# A nanobody against a dinitrogenase iron-molybdenum cofactor biosynthesis domain

Here is our target, from a Nautiliaceae protein containing a dinitrogenase iron-molybdenum cofactor biosynthesis domain: MKIAFPTNNKKTIAQHIGLSKGFLIVDTDTNEKIYLENPVMKEVQEKHIKLNGDCGEHGLGTGRVVPPMLKEAGVDAFVGREFGEGMLGNLEYVGIKTIVTDETDIDSFIKNFKI

And here is our starting binder, a nanobody of 126 residues: QVQLQESGGGLVQAGGSLRLSCAASGGTSSIGAMAWFRQAPGKAREFAAGISRTGGSTYYEDSVKGRFTISRDNAKNTMYLQMNSLKPEDTAVYYCAAQYKYNEYIYRGTSVYRYWGKGTQVTVSS

Predicted starting complex, target first:
């Protein structure tokens, strides 16, 4: 099963999905890890776009761009601290399940996860 | 506002049985996967058994596997724990816990469980 985590450091679950530097994808069957850069944040950085608070509500497009990208990478579930309504709808549309957690450590989350 | 209420705890002799219930009320459409945790005196709260949102999957800690059976009735918004062949080491406060409605999967740690009951005491005498 492939689980994605928004992350700024490949070790902890980022607080805000839209502002994360990328996504760590962990295959729970093989323990293989793949890192994908957040294309929305790459564009923000390259164009020097000023952020006005939490993403998702203010039109950065993370909820539109990221779910298809994760689906193409074979992601089955996406873990976060909270999900915006648009993000939830787009994840559901591509068949990615969501998991809301207060856990901060990616390795700890994987250790405790069951299907 | 979801509330969970455990019942069915008590005193039982070793080898006996108890059935715990966890009734959910107040916005129960907000409930995902559920679990029973337990806390023995002087120990950390630990996972005992979990059940997926639909009831299609179950998972048991090794110390209770084969003796405990978790189930849920989503029409009644109630989860159950049938505890058979009870041992003194099963003595603990048992907590009902539930995840947010989108969380379908069983998880052995506490960090995904948004809703908790106040606990029910189970005491197994030798």
């Amino acid at each position: 099963m492939k689980i994605a985590f928004p992350t700024n450091n490949k070790k902890t679950i980022a607080q805000h999905i839209g502002l994360s530097k990328g996504f760590l994808i962990v295959d729970t069957d093989t323990n293989e890890k793949i890192y994908l850069e957040n294309p929305v944040m790459k564009e923000v950085q390259e164009k020097h776009i000023k952020l006005n608070g939490d993403c998702g509500e203010h039109g950065l497009g993370t909820g539109r761009v990221v779910p298809p990208m994760l689906k193409e990478a074979g992601v089955d579930a996406f873990v976060g601290r909270e999900f915006g309504e648009g993000m939830l709808g787009n994840l559901e549309y591509v068949g990615i399940k969501t998991i809301v957690t207060d856990e901060t450590d990616i390795d700890s989350f994987i250790k405790n996860f069951k299907i | 506002q979801v509330q969970l209420q455990e019942s069915g705890g008590g005193l039982v002799q070793a080898g006996g049985s108890l059935r715990l219930s966890c009734a959910a009320s107040g916005g129960t459409s907000s409930i995902g996967a559920m679990a029973w945790f337990r806390q023995a005196p002087g120990k950390a709260r630990e996972f005992a058994a979990g059940i997926s949102r639909t009831g299609g999957s179950t998972y048991y800690e090794d110390s209770v596997k084969g003796r405990f059976t978790i189930s849920r009735d989503n029409a009644k918004n109630t989860m159950y724990l049938q505890m058979n062949s009870l041992k003194p080491e099963d003595t603990a406060v048992y907590y009902c816990a539930a995840q947010y409605k989108y969380n379908e999967y069983i998880y052995r740690g506490t960090s995904v469980y948004r809703y908790w009951g106040k606990g029910t005491q189970v005491t197994v005498s030798s």

We number each chain sequentially, without an antibody numbering scheme. All structures and binding effects here are computed, and none has been tested experimentally.

Let's look at the site. On the target, a strand runs from Lys97 to Thr101, followed by acidic Asp102 and Glu103 in a loop. Nearby, a helix carrying Phe109 and Asn112 leads into the tail of Phe113, Lys114 and Ile115, while Met1 and Leu88 also contribute. The binder meets this surface mainly through CDR3, with Tyr59 joining from CDR2. Each mutant is built on the best design so far, initially this starting sequence.

## Mutant 1: p.Tyr105Val and p.Ile106Met

With p.Tyr105Val and p.Ile106Met present, the binder's hold is predicted to loosen. In CDR3, Tyr105 originally rests against target Met1, Lys97, Ile99 and Phe113, while Ile106 lies along target Lys114, hydrogen bonding backbone to backbone. The mutant cannot be placed reliably. Valine may be too small for that greasy patch, but we cannot separate the two mutations.

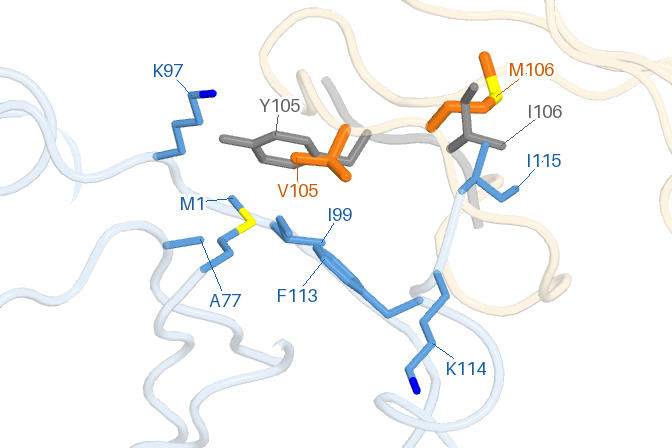
Here are p.Tyr105Val and p.Ile106Met near target Ile99, Phe113 and Lys114, with old side chains gray, new ones orange and target residues blue. Each close-up shows one of several predicted models, with close polar atoms joined by dashes; only those that persist from model to model count as bonds in the text.

## Mutant 2: p.Tyr102Arg and p.Ile106Ser

We compare p.Tyr102Arg plus p.Ile106Ser with the best design so far, and the prediction is much worse. The binder's Tyr102, also in CDR3, normally touches target Leu88. Both mutations put polar groups where there was nonpolar contact, and no dependable binding arrangement emerges. Either could be responsible.

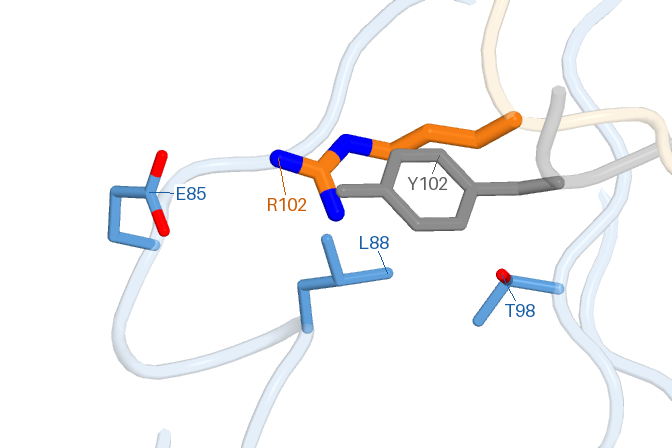
We see p.Tyr102Arg with target Glu85, Leu88 and Thr98.

## Mutant 3: p.Asn103Phe

Between p.Asn103Phe and the best design so far, the predicted advantage goes heavily to the latter. The binder's Asn103 sits against target Ile99 and Val100 and hydrogen bonds to the Val100 backbone. Phenylalanine is bulkier and its ring cannot make that bond, which may explain why the mutant's position becomes uncertain.

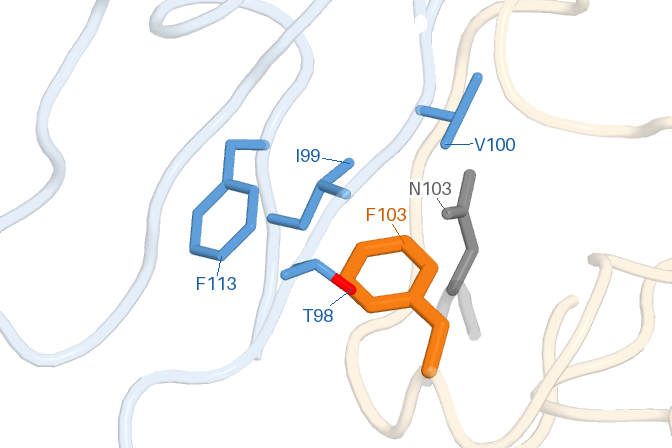
This is p.Asn103Phe beside target Thr98, Ile99 and Val100.

## Mutant 4: p.Tyr107Phe and p.Ser111Val

Relative to the best design so far, p.Tyr107Phe with p.Ser111Val greatly weakens the modeled association. In CDR3, Tyr107 nestles against target Phe109, Asn112 and Phe113. The binder's Ser111 hydrogen bonds with target Thr101 and the Asp102 backbone, and touches Glu103. Each mutation removes a hydroxyl, but with no trustworthy model of the complex, we cannot yet say which matters.

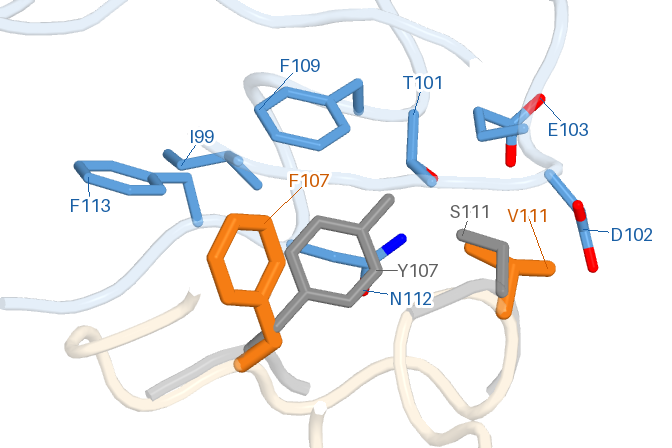
We have p.Tyr107Phe and p.Ser111Val among target Thr101, Asp102, Phe109 and Phe113.

## Mutant 5: p.Tyr59Trp

In the binder's CDR2, p.Tyr59Trp leaves predicted binding about as it is. Tyrosine leans on target Lys114, and so does tryptophan. Either ring can presumably cover the lysine's hydrocarbon stem, and the larger one finds no new partner. We keep the tyrosine.

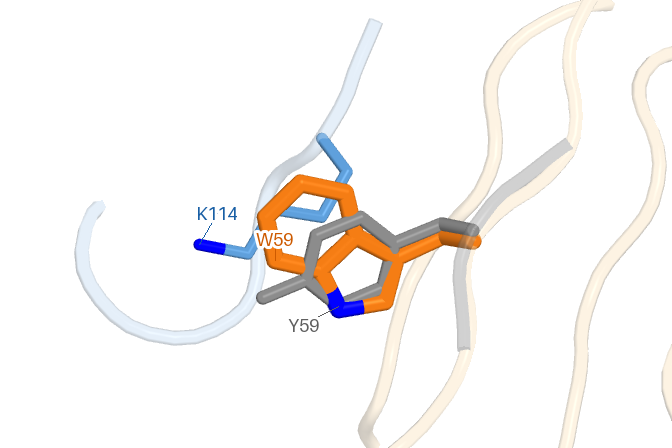
This view shows p.Tyr59Trp next to target Lys114.

## Mutant 6: p.Tyr102Trp and p.Tyr107Asp

Introduced together, p.Tyr102Trp and p.Tyr107Asp produce a large loss in predicted binding. One enlarges the ring that touched target Leu88, and the other puts a charge where a ring met target Phe109 and Phe113. The binder's placement becomes unclear. Burying aspartate against phenylalanines is probably costly, though the tryptophan may contribute.

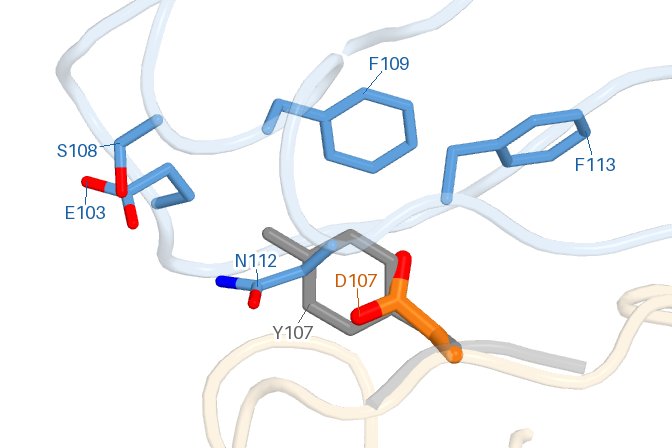
Here is p.Tyr107Asp near target Phe109, Asn112 and Phe113.

## Mutant 7: p.Ile106Glu

Give the binder p.Ile106Glu, and its grip is expected to slacken. You might imagine glutamate pairing with target Lys114, but no convincing complex forms. Isoleucine's branched, nonpolar side chain may be better at lying along that lysine and keeping the backbones aligned.

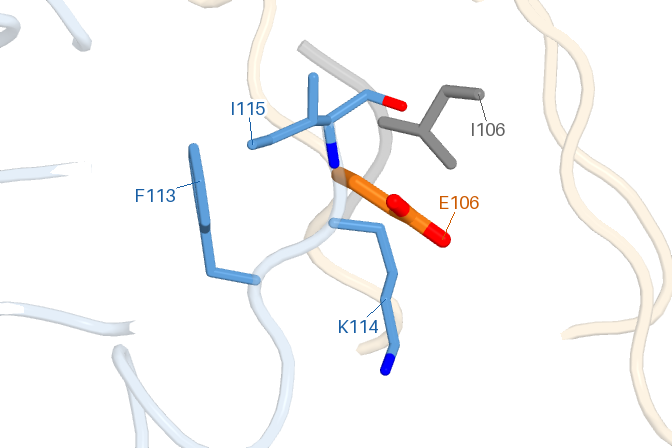
We overlay p.Ile106Glu on the earlier design's pose, beside target Phe113, Lys114 and Ile115.

## Mutant 8: p.Tyr107Phe

Now take p.Tyr107Phe alone: against the best design so far, it computes as much worse. The mutant has no well-defined placement, so this mutation could account for mutant 4 by itself. The contacts don't tell us why, since the tyrosine meets target Phe109, Asn112 and Phe113 with no evident hydrogen bond to lose.

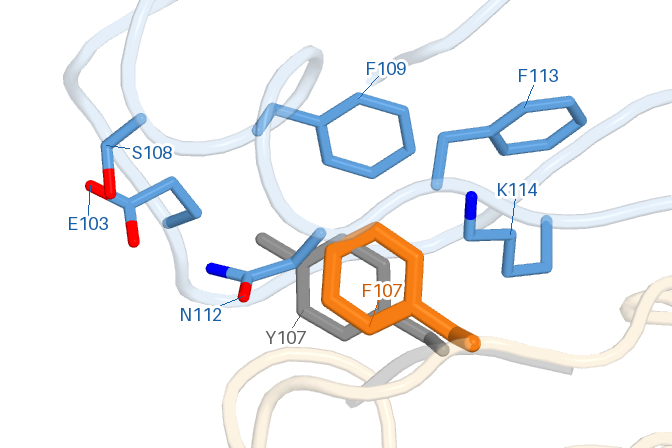
Target Phe109, Asn112 and Phe113 appear here with p.Tyr107Phe.

## Mutant 9: p.Tyr102Arg and p.Glu104Tyr

Set p.Tyr102Arg plus p.Glu104Tyr against the best design so far, and we have roughly a predicted tie. The binder's Arg102 still touches target Leu88. Its Glu104, in CDR3, had a salt bridge with target Lys97, whereas Tyr104 makes no lasting contact. That bridge seems dispensable in this pairing, and arginine's tolerance here casts suspicion on the serine in mutant 2. We carry neither mutation forward.

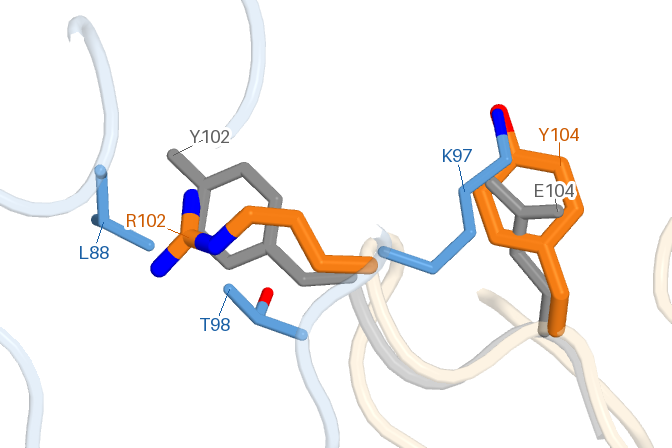
We see p.Tyr102Arg and p.Glu104Tyr with target Leu88, Lys97 and Thr98.

## Mutant 10: p.Tyr105Ile and p.Ser111Val

Compared with the best design so far, p.Tyr105Ile with p.Ser111Val weakens the predicted association. Isoleucine is hydrophobic but lacks the ring that spanned target Met1 through Phe113 across the surface, and valine has no hydroxyl to offer target Thr101. The mutant's position is unresolved, as is each mutation's share of the loss.

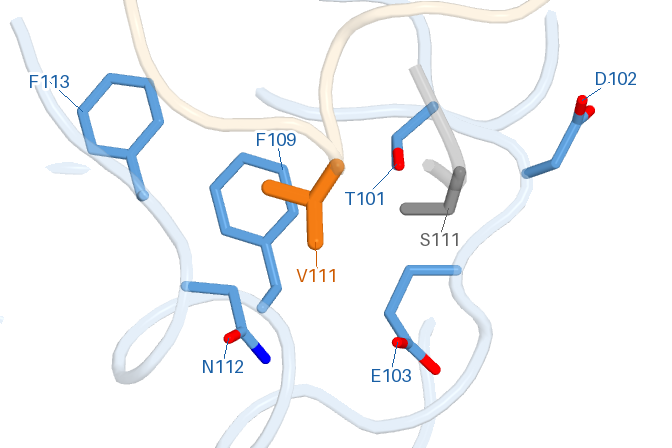
This is p.Ser111Val beside target Thr101, Asp102 and Glu103.

## Mutant 11: p.Asn103Gln and p.Tyr107Phe

In the binder, p.Asn103Gln and p.Tyr107Phe sharply reduce predicted binding. Glutamine keeps the amide that reached the backbone of target Val100, but on a longer arm, and no reliable complex results. Since the phenylalanine causes a large predicted loss alone, we learn little about glutamine.

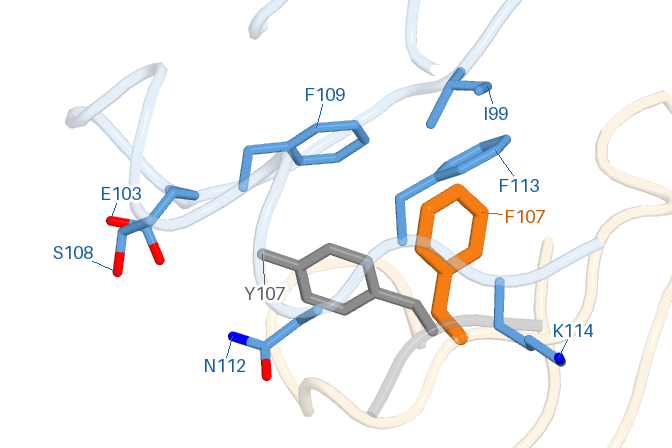
The view centers on p.Tyr107Phe, near target Phe109, Asn112 and Phe113.

## Mutant 12: p.Ser111Arg

Introduced into the best design so far, p.Ser111Arg produces a gain in predicted binding. The hydrogen bonds to target Thr101 disappear, while the backbone bond with target Asp102 and the contacts with Asp102 and Glu103 remain. A positive side chain plausibly suits this acidic loop, although no salt bridge is apparent in this model. This becomes the best design so far, and we carry Arg111 forward.

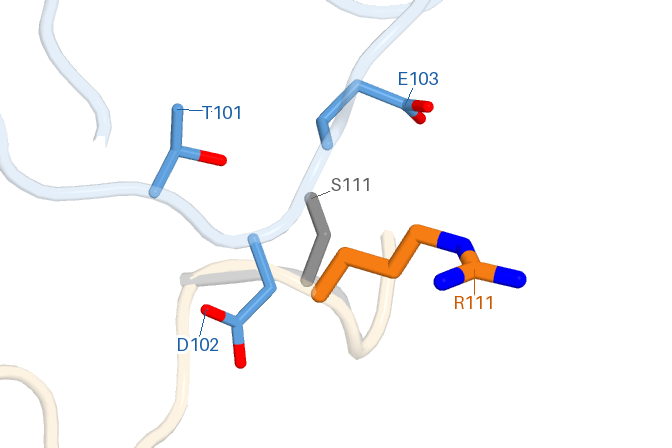
Here we have p.Ser111Arg with target Thr101, Asp102 and Glu103.

## Mutant 13: p.Tyr59Ala and p.Arg108Lys

With p.Tyr59Ala and p.Arg108Lys added, the hold is expected to loosen. Alanine loses the tyrosine's contact with target Lys114. In CDR3, Lys108 keeps arginine's backbone bond with target Asn112 but no longer nestles against that residue, and its positive charge sits close to target Lys114. Both lost contact and repulsion could contribute.

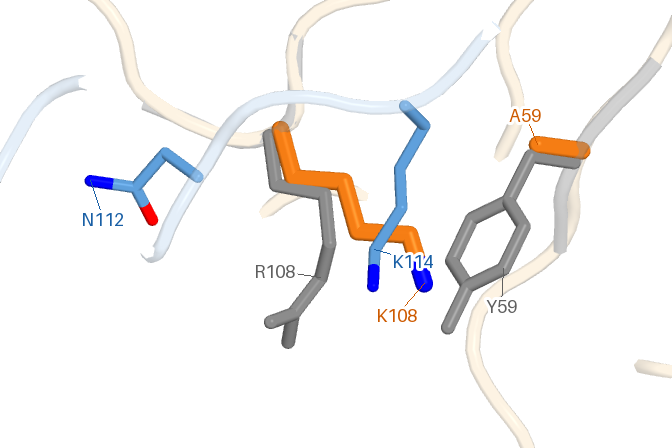
These are p.Arg108Lys and p.Tyr59Ala around target Asn112 and Lys114.

## Mutant 14: p.Tyr105Leu

We check p.Tyr105Leu against the best design so far, and the prediction is far worse. The binder's Tyr105 now touches target Ile115 as well as Met1, Lys97, Ile99 and Phe113. With leucine, the model cannot settle on a placement. This single mutation suggests that hydrophobicity is not enough, and that tyrosine's reach or flat shape matters.

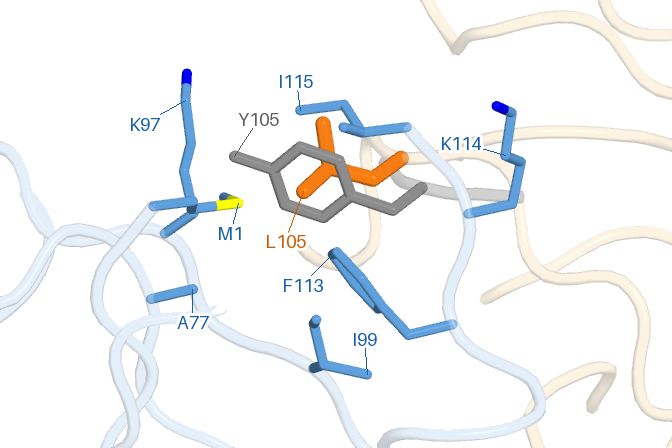
We see p.Tyr105Leu among target Met1, Lys97, Ile99, Phe113 and Ile115.

## Mutant 15: p.Tyr107Leu and p.Arg108Ser

Between p.Tyr107Leu plus p.Arg108Ser and the best design so far, the predicted advantage goes to the mutant. Leucine keeps the contacts with target Phe109, Asn112 and Phe113, so a ring is not essential in this setting. Serine retains the backbone bond with target Asn112, adds another hydrogen bond to it, and touches target Lys114 without bringing a like charge.

Elsewhere, the binder's Ser57 now meets target Ile115, and its Ile106 gains a backbone bond with that residue. The target's tail may simply fit more snugly, though we cannot credit either mutation alone. We carry both forward, alongside Arg111.

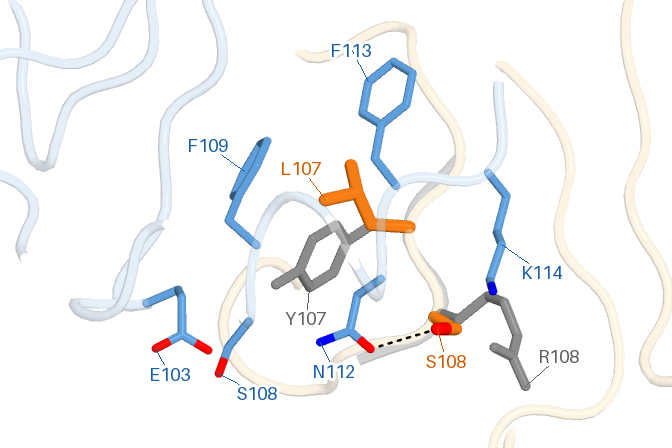
Here are p.Tyr107Leu and p.Arg108Ser with target Phe109, Asn112, Phe113 and Lys114.

## Mutant 16: p.Val112Ile

Relative to the best design so far, p.Val112Ile hardly alters the modeled association. Both side chains at this CDR3 position rest on target Thr101, and the extra carbon apparently finds nothing more to touch. We stay with valine.

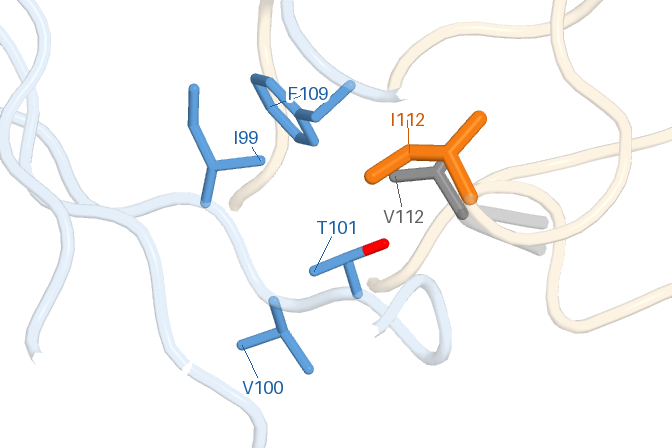
This shows p.Val112Ile near target Ile99, Val100 and Thr101.

## Mutant 17: p.Tyr105Asp

In the binder, p.Tyr105Asp severely weakens predicted binding. Target Lys97 is nearby, but tyrosine's other partners are the nonpolar Met1, Ile99, Phe113 and Ile115, and the mutant finds no credible arrangement. Like the aliphatic replacements, aspartate probably fails to fill the space, and it brings a charge besides.

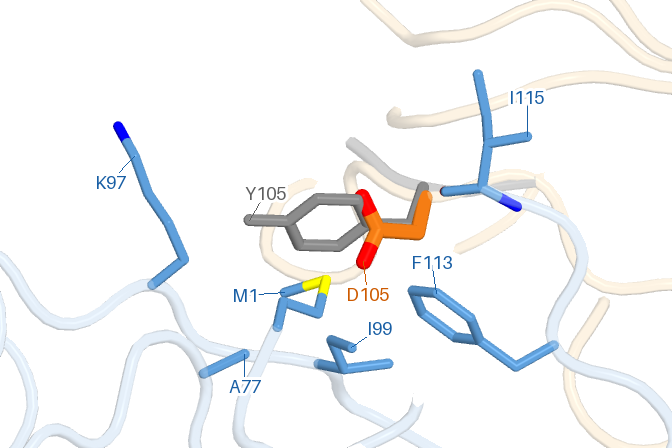
We lay p.Tyr105Asp onto the earlier design's pose, among target Met1, Lys97, Ile99 and Phe113.

## Mutant 18: p.Tyr59Asp and p.Tyr102Arg

Brought into the best design so far, p.Tyr59Asp and p.Tyr102Arg produce a large predicted loss. The binder's Tyr102 only grazes target Leu88 and Thr98 by now, while its Tyr59 still lies on target Lys114. The mutant cannot be positioned with confidence. Because arginine was tolerated in mutant 9, we might suspect the loss of the ring at 59, but neither mutation is isolated.

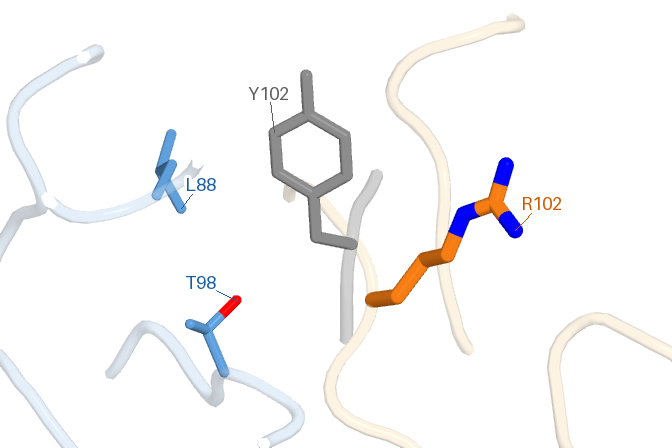
Here p.Tyr102Arg is overlaid on the earlier design's pose, beside target Leu88 and Thr98.

## The final design

Our best design overall is mutant 15, carrying p.Tyr107Leu, p.Arg108Ser and p.Ser111Arg: QVQLQESGGGLVQAGGSLRLSCAASGGTSSIGAMAWFRQAPGKAREFAAGISRTGGSTYYEDSVKGRFTISRDNAKNTMYLQMNSLKPEDTAVYYCAAQYKYNEYILSGTRVYRYWGKGTQVTVSS

It is predicted to bind far better than the starting nanobody, and its interface is modeled with confidence. In this complex, the binder's Arg111 forms a salt bridge with target Glu103, and its Tyr100 touches target Val100.

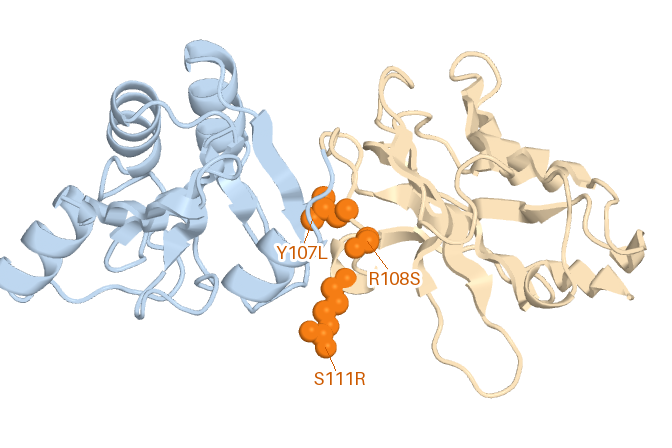
The whole final complex shows the target in pale blue, the binder in pale orange and the side chains that differ from the start as orange spheres.

## What this target wants from a binder

The predictions favor a CDR3 that combines nonpolar contact with hydrogen bonds to the target's backbone. At its center, they favor tyrosine at binder position 105, covering the patch around target Ile99 and Phe113. Beside it, Asn103 offers a compact amide to target Val100, and Ile106 holds a nonpolar side chain along target Lys114 while pairing with the tail's backbone.

They also favor leucine at binder position 107, against the target's phenylalanines, together with small, polar serine at 108 beside target Asn112. Arginine at binder position 111 complements the acidic loop, and an aromatic ring at 59 covers target Lys114. There seems to be more freedom at binder positions 102, 104 and 112.

Finally, the predictions argue against aliphatic or acidic residues at binder position 105, phenylalanine at 103 or 107, and glutamate at 106. Evidence from paired mutations also discourages aspartate at 59 or 107 and lysine at 108. A nearby target lysine is not reason enough to trade a well-seated side chain for an acid.